The target is a short chain dehydrogenase from Legionella.

Target sequence: MKSIAWITGAALGIGKEVALEMHRRGYQLILSDYNETALREVADATQADMIPFDVLDKHANKAAGEKILAKYGYVILCFLMQENMNRLT

Starting binder sequence: NIKPGEEVVTINVPIVYKLADGTVRSRRLRLIIPLTASPEEVKRQKQKLLRSIKEIFDEIDKEDLEPLTAEEMGSEDEPEIDVNN

The two are predicted to dock like this:
Amino acid sequence: MKSIAWITGAALGIGKEVALEMHRRGYQLILSDYNETALREVADATQADMIPFDVLDKHANKAAGEKILAKYGYVILCFLMQENMNRLT
Amino acid sequence: NIKPGEEVVTINVPIVYKLADGTVRSRRLRLIIPLTASPEEVKRQKQKLLRSIKEIFDEIDKEDLEPLTAEEMGSEDEPEIDVNN
């Protein structure tokens, strides 16, 4: 059984580094991010599949997860990174 | 030390996987960086987060994992782990 992992936020610095590391560890990757152009660069470097969407939209995240399972059959590991700007209260 | 009212970037990293015994783990790392942080401090904090993530991958590499269900992929049942310290 292949080690298939889903990584969101994968076009960003930390998410990109995680994708590169997971690829080095032998994972087959599915990458998601809003920035499709930057995401393609990472997907090319890791030979990953792309499912671009707005990772900050929780409804879109849920829908994407269901599509991933329908298309690929399974996922072993999820790295669901989010980066938000906010004010501490 | 980050003060109330300060603008920050919050990086949330939930790593979700299922162990062979059916236990779903949601290792939820959190890094909070103030907008006033120097580029050097931002780099240092992000490297610390990456190190923590790699340590979790090293743990995962020692396990046999089970496939996740759609509901399990979104699990948030475990507390956040602050990486700032």
């Amino acid at each position: 059984m292949k080690s298939i992992a889903w990584i969101t936020g994968a076009a960003l610095g930390i998410g990109k580094e995680v994708a590169l590391e997971m690829h080095r560890r032998g994972y087959q990757l599915i990458l998601s991010d809003y920035n499709e152009t930057a995401l393609r660069e990472v997907a090319d470097a890791t030979q990953a599949d792309m499912i671009p969407f707005d990772v900050l939209d929780k409804h879109a995240n849920k829908a994407a997860g269901e599509k991933i399972l329908a298309k690929y059959g399974y996922v072993i590991l999820c790295f669901l990174m989010q980066e938000n700007m906010n004010r501490l209260t | 030390n980050i003060k109330p009212g300060e603008e920050v970037v919050t990086i949330n990293v939930p790593i979700v996987y299922k162990l062979a015994d059916g236990t779903v783990r949601s290792r939820r790392l959190r890094l909070i960086i103030p907008l006033t942080a120097s580029p050097e401090e931002v780099k240092r904090q992000k490297q610390k987060l990456l190190r923590s993530i790699k340590e979790i991958f090293d743990e995962i590499d020692k396990e046999d994992l089970e496939p996740l269900t759609a509901e399990e992929m979104g699990s948030e049942d475990e507390p956040e782990i602050d990486v700032n310290n």

All structures and binding outcomes here were computed, and none was measured.

## Design 1: Leu35Tyr and Ala70Met

With Leu35Tyr and Ala70Met, the predicted binding outlook was neutral, so the starting binder remained the incumbent. Loop residue 35 rested against the target's Met85 as either leucine or tyrosine. In the binder's second helix, Ala70 had only grazed the target's Glu66 and Leu69, while the longer methionine packed against both and reached Lys62 and Gly65. That extra contact brought the pair no clear benefit.

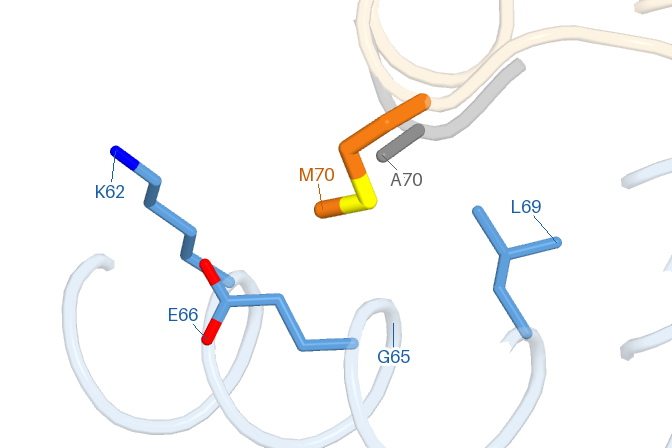
Ala70Met beside the target's Lys62, Gly65, Glu66 and Leu69, with the old side chain gray, the new one orange and target residues blue. Only one of the repeated predictions is pictured each time, with dashes for its possible hydrogen bonds; the text follows the consensus of the predictions, so the two can differ.

## Design 2: Val13Ile

For the binder carrying Val13Ile, predicted association was on par with the incumbent, and the mutation was dropped. Val13, in the binder strand that paired with the target's sheet, lay against the target's Phe79. Isoleucine kept that contact and added Met81. Both side chains are hydrophobic and branched in a way that suits strands, which probably made them interchangeable.

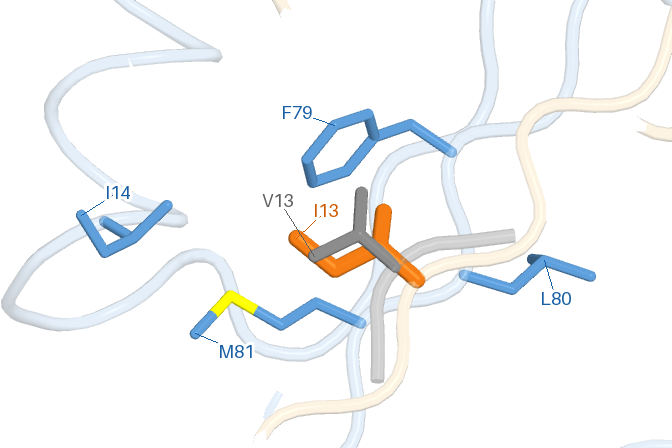
Val13Ile with the target's Ile14, Phe79, Leu80 and Met81.

## Design 3: Glu7Asp and Glu71Asp

Glu7Asp with Glu71Asp gave predicted affinity parity, leaving the incumbent in place. Both mutations shortened an acidic side chain without changing its charge. Strand residue 7 still formed its salt bridge with the target's Arg87, and residue 71, in the second helix, had no lasting target contact in either form.

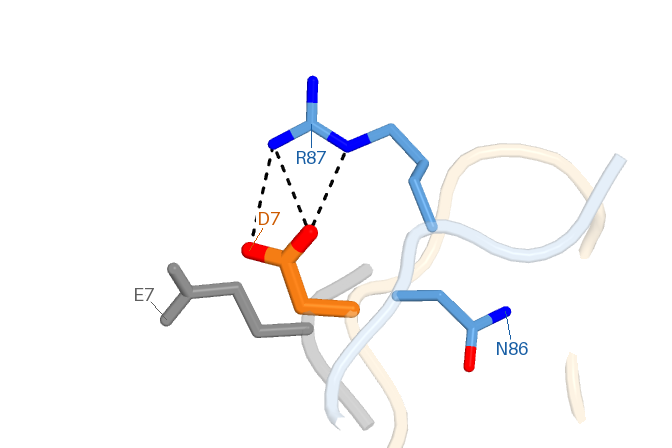
Glu7Asp with the target's Asn86 and Arg87.

## Design 4: Tyr17Asp and Glu76Ile

The predicted outlook for Tyr17Asp with Glu76Ile was negative, and neither was kept. Strand residue 17 still touched the target's Leu77, but a small carboxylate is a poorer partner for leucine than an aromatic ring. In a binder loop, Ile76 reached the target's Leu80, where the glutamate had made no stable contact. The charge at 17 was a plausible cause, though the mutations were not tested separately.

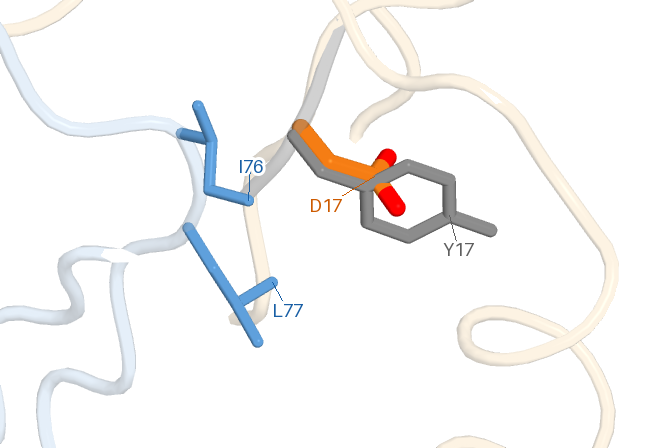
Tyr17Asp with the target's Ile76 and Leu77.

## Design 5: Asn12Glu and Tyr17Lys

With Asn12Glu and Tyr17Lys, predicted association was disfavored relative to the incumbent, which stayed. Strand residue 12 retained its backbone hydrogen bond to the target's Gln82. Lys17 only brushed the target's Ile76 and Leu77, whereas the tyrosine had packed against Leu77. Together with design 4, this suggested that either charge was unwelcome at 17, although both designs carried a second mutation.

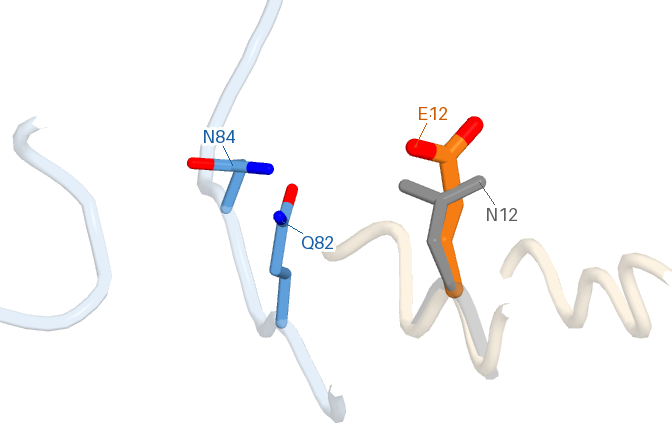
Asn12Glu with the target's Gln82 and Asn84.

## Design 6: Asp61Tyr and Leu65Tyr

Asp61Tyr with Leu65Tyr produced a large predicted affinity loss and was discarded. Asp61, in the binder's first helix, had formed a salt bridge with the target's Arg25, but the uncharged tyrosine merely skimmed Arg25 and Tyr27. In the following loop, Leu65 had packed against the target's Ile76, while Tyr65 found no consistent partner. Losing the charge pair, the hydrophobic contact or both could explain the drop.

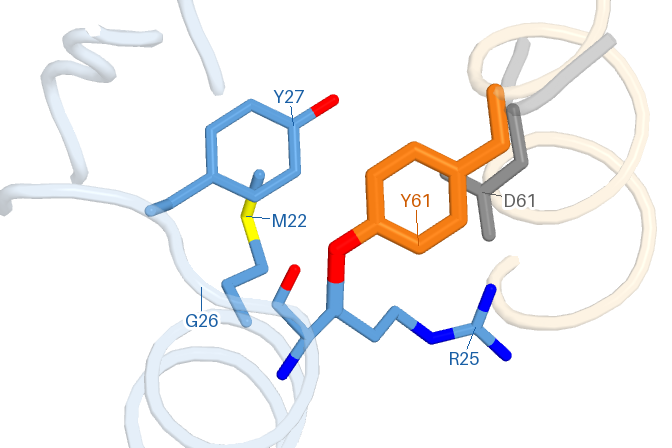
Asp61Tyr with the target's Met22, Arg25, Gly26 and Tyr27.

## Design 7: Leu35Val

Leu35Val had a neutral predicted outlook and was not adopted. The shorter valine still reached the target's Met85, as leucine and tyrosine had. This loop position seemed to accept hydrophobic side chains of quite different sizes.

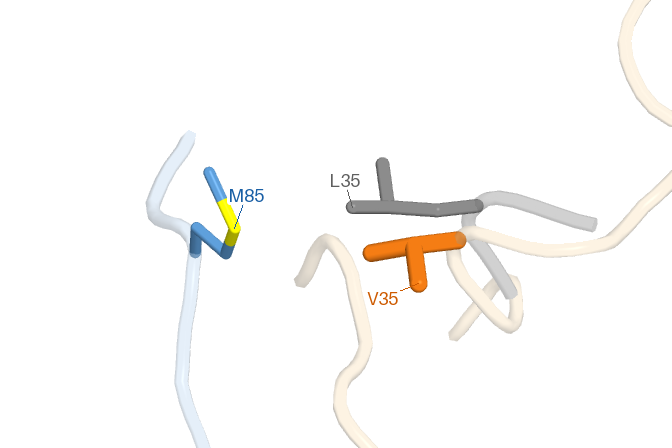
Leu35Val with the target's Met85.

## Design 8: Asn12Arg and Gly74Phe

For the binder carrying Asn12Arg and Gly74Phe, predicted association was favored, and it became the incumbent. Arg12 made the same backbone hydrogen bond to the target's Gln82 as asparagine had. Gly74, in the second helix, had made no persistent contact, but phenylalanine packed against the target's Trp6, Asn61, Lys62 and Leu80. A ring covering that partly hydrophobic surface was the likelier source of the gain, although neither mutation was tested alone.

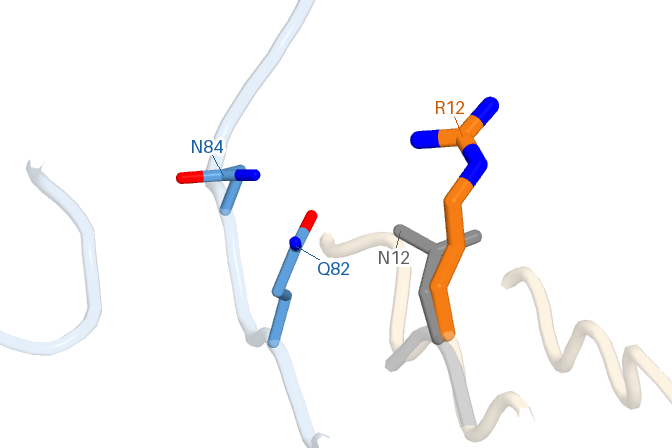
Asn12Arg with the target's Gln82 and Asn84.

## Design 9: Arg12Val and Leu50Ala

Arg12Val with Leu50Ala gave a predicted affinity loss, so design 8 stood. The backbone bond from residue 12 to the target's Gln82 survived again. In the first helix, Leu50 had leaned on the target's Ile14 and Glu17, and alanine lost both contacts. Being too short to reach the target helix was a reasonable explanation, but removing the arginine may also have mattered.

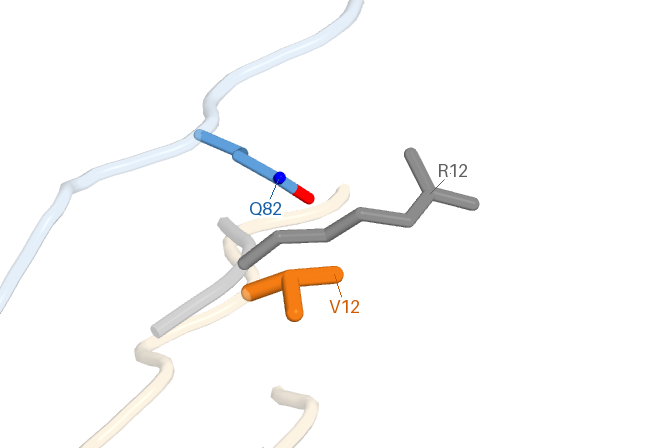
Arg12Val with the target's Gln82.

## Design 10: Leu49Arg and Ile53Leu

The predicted outlook for Leu49Arg with Ile53Leu was strongly negative, and the pair was rejected. In the first helix, Leu49 had packed against the target's Ile14, and Ile53 against Val18 and Phe79. Arg49 hardly met Ile14, while Leu53 only grazed Ile14 and Val18. The binder's Leu50 also lost Ile14. A charge beside this hydrophobic patch, altered branching at 53, or both probably loosened the fit.

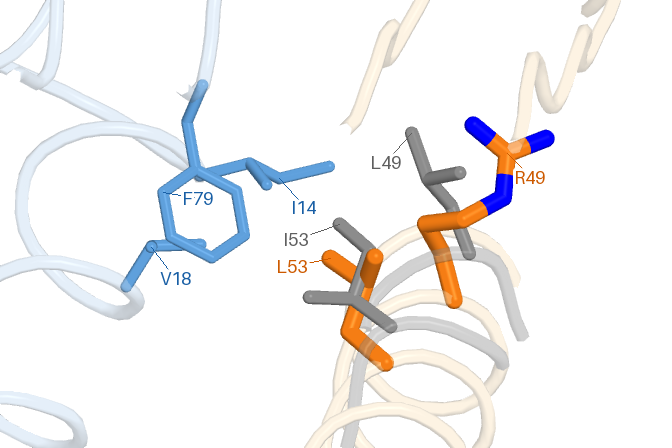
Ile53Leu and Leu49Arg with the target's Ile14, Val18 and Phe79.

## Design 11: Val13Ile

With Val13Ile, now added to design 8, predicted association again matched the incumbent, which was retained. As before, isoleucine extended the strand's contact from the target's Phe79 to Met81. Valine apparently filled the site well enough in both backgrounds.

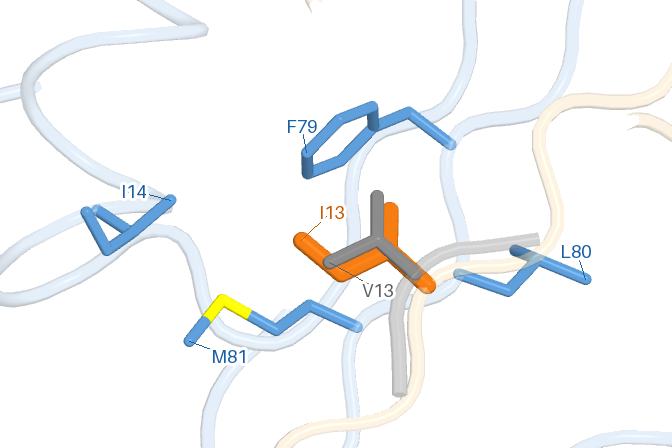
Val13Ile with the target's Ile14, Phe79, Leu80 and Met81.

## Design 12: Pro14Ser

Pro14Ser delivered a predicted affinity gain and became the incumbent. Serine kept the backbone hydrogen bond to the target's Leu80 but gave up proline's packing against it. Nearby, the binder's Val13 gained the target's Met81, and Ile15 gained Leu77, though some contacts from the binder's helices were lost. Proline lacks a backbone NH and restricts strand geometry, so removing it may have let the strands pair more comfortably.

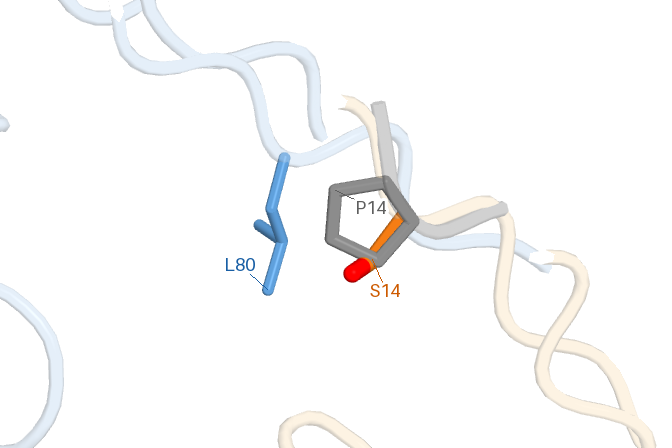
Pro14Ser with the target's Leu80.

## Design 13: Phe57Gln

Phe57Gln had a neutral predicted outlook and was not carried forward. In the first helix, Phe57 had packed against the target's Val18, Met22, Arg25 and Phe79. Glutamine kept Met22 and Arg25, lost the others and formed a hydrogen bond to Tyr27. The new polar interaction may have offset the lost hydrophobic packing.

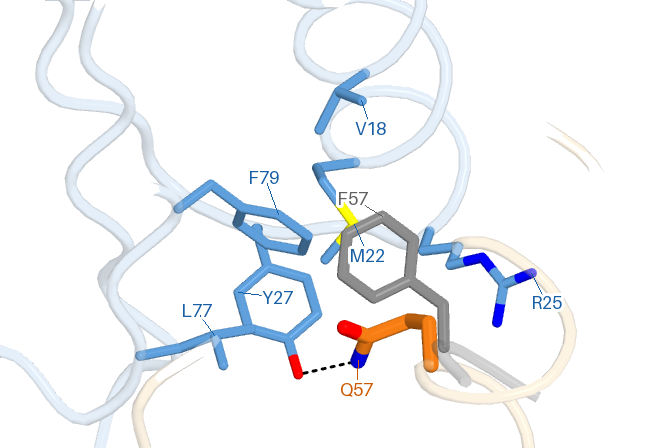
Phe57Gln with the target's Val18, Met22, Arg25, Tyr27, Leu77 and Phe79.

## Design 14: Ser14Asn

For the binder carrying Ser14Asn, predicted association was level with the incumbent, so serine stayed. Asparagine preserved the backbone hydrogen bond to the target's Leu80. This fitted the idea that design 12 had benefited from losing proline more than from anything particular to serine.

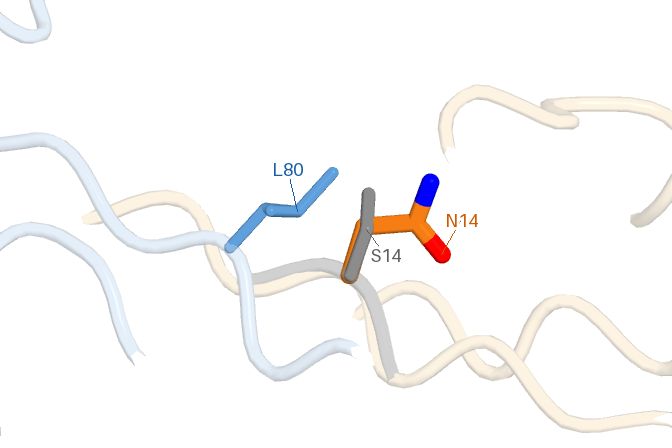
Ser14Asn with the target's Leu80.

## Design 15: Leu65Val

Leu65Val came out at predicted affinity parity and was left behind. Valine maintained the loop's packing against the target's Ile76, which tyrosine had lost in design 6. A compact aliphatic side chain seemed sufficient here.

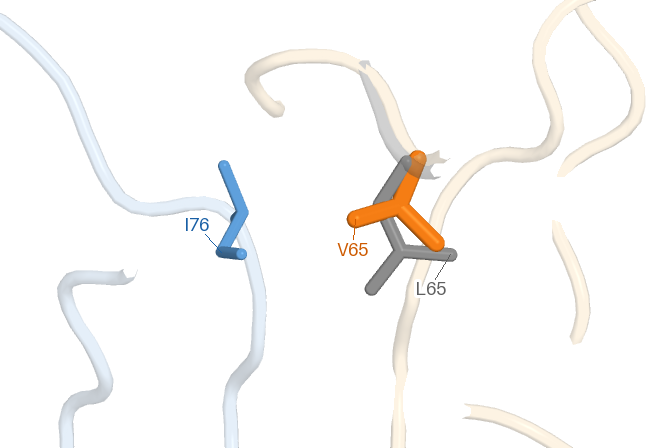
Leu65Val with the target's Ile76.

## Design 16: Gly5Ala and Ser14Asn

The predicted outlook for Gly5Ala with Ser14Asn was neutral, and the incumbent held. At the start of the binder strand, Ala5 touched the target's Arg87 but lost glycine's backbone hydrogen bond to Leu88. The binder's Ile2 also slipped off Leu88, while Asn14 again bonded to the target's Leu80 backbone. This end of the strand appeared to tolerate some rearrangement.

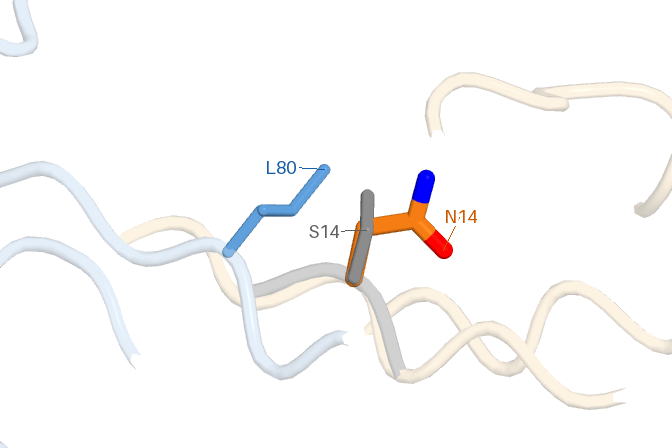
Ser14Asn with the target's Leu80.

## Design 17: Lys46Trp and Met73Tyr

With Lys46Trp and Met73Tyr, predicted association was weaker than the incumbent's, and both were discarded. In the first helix, Trp46 kept lysine's contact with the target's Ile14 and added Gly13. In the second, Met73 had nestled among the target's Trp6, Gly65, Leu69 and Cys78, and tyrosine exchanged Leu69 for Val75. The binder's Lys54 also lost the target's Glu21. A rigid ring may have fitted less well than flexible methionine, but the contacts did not settle the cause.

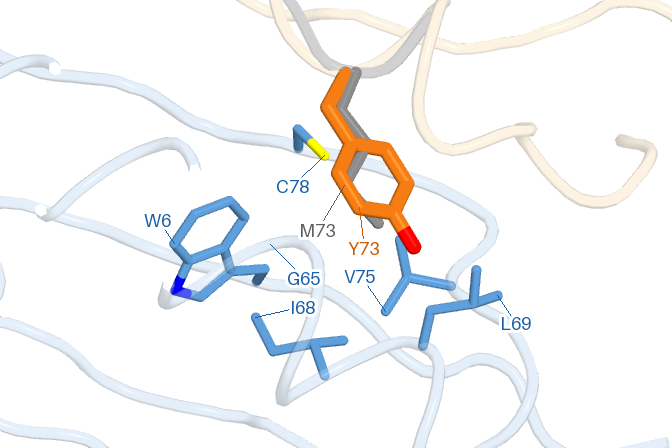
Met73Tyr with the target's Trp6, Gly65, Ile68, Leu69, Val75 and Cys78.

## Design 18: Lys18Arg

Lys18Arg gave predicted affinity parity and was not kept. This strand residue made only glancing contact with the target's Ile76 in either form, so swapping one positive side chain for another changed little.

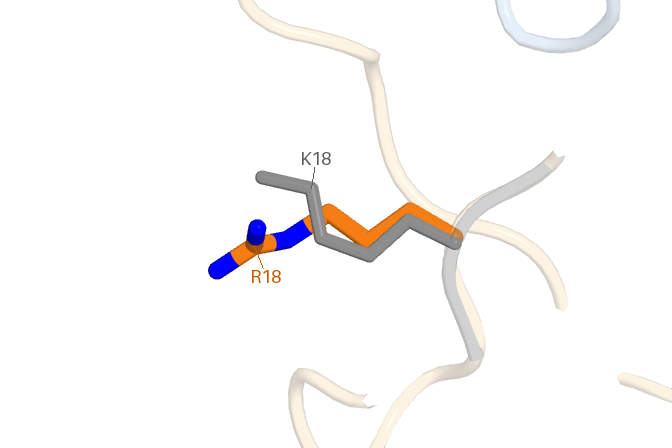
Lys18Arg, with no target residue close enough to be drawn.

## What the predictions favor

The best binder overall was design 12, carrying Asn12Arg, Pro14Ser and Gly74Phe. Its predicted binding was far better than the starting binder's, and its interface was modelled with confidence.

Final binder sequence: NIKPGEEVVTIRVSIVYKLADGTVRSRRLRLIIPLTASPEEVKRQKQKLLRSIKEIFDEIDKEDLEPLTAEEMFSEDEPEIDVNN

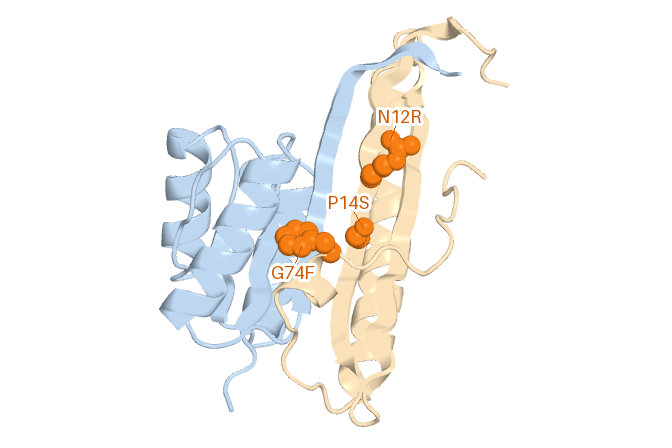
The whole final complex, with the target pale blue, the binder pale orange and the side chains that differ from the start as orange spheres.

The predictions favored a binder strand, residues 5 to 16, pairing through its backbone with the target from Leu88 to Cys78. Hydrophobic side chains at binder positions 11, 13 and 15 covered the target's Met81, Phe79 and Leu77. Position 14 did better with serine or asparagine than with proline, and designs with a charge in place of Tyr17 did worse.

In the binder's first helix, the predictions favored keeping Leu49, Leu50 and Ile53 by the target's Ile14, Glu17, Val18 and Phe79, with Asp58 and Asp61 pairing with its Arg25. Position 57 accepted phenylalanine or glutamine, and loop position 65 suited leucine or valine. In the second helix, flexible Met73 and aromatic Phe74 beside the target's Trp6 were the favored combination, with the latter introduced alongside Arg12.

The changes most worth avoiding, by these predictions, were those that loosened the hydrophobic face at binder positions 49 and 53, or removed the Asp61 salt bridge together with the Leu65 contact. Both came from paired mutations, so each position's share remained uncertain.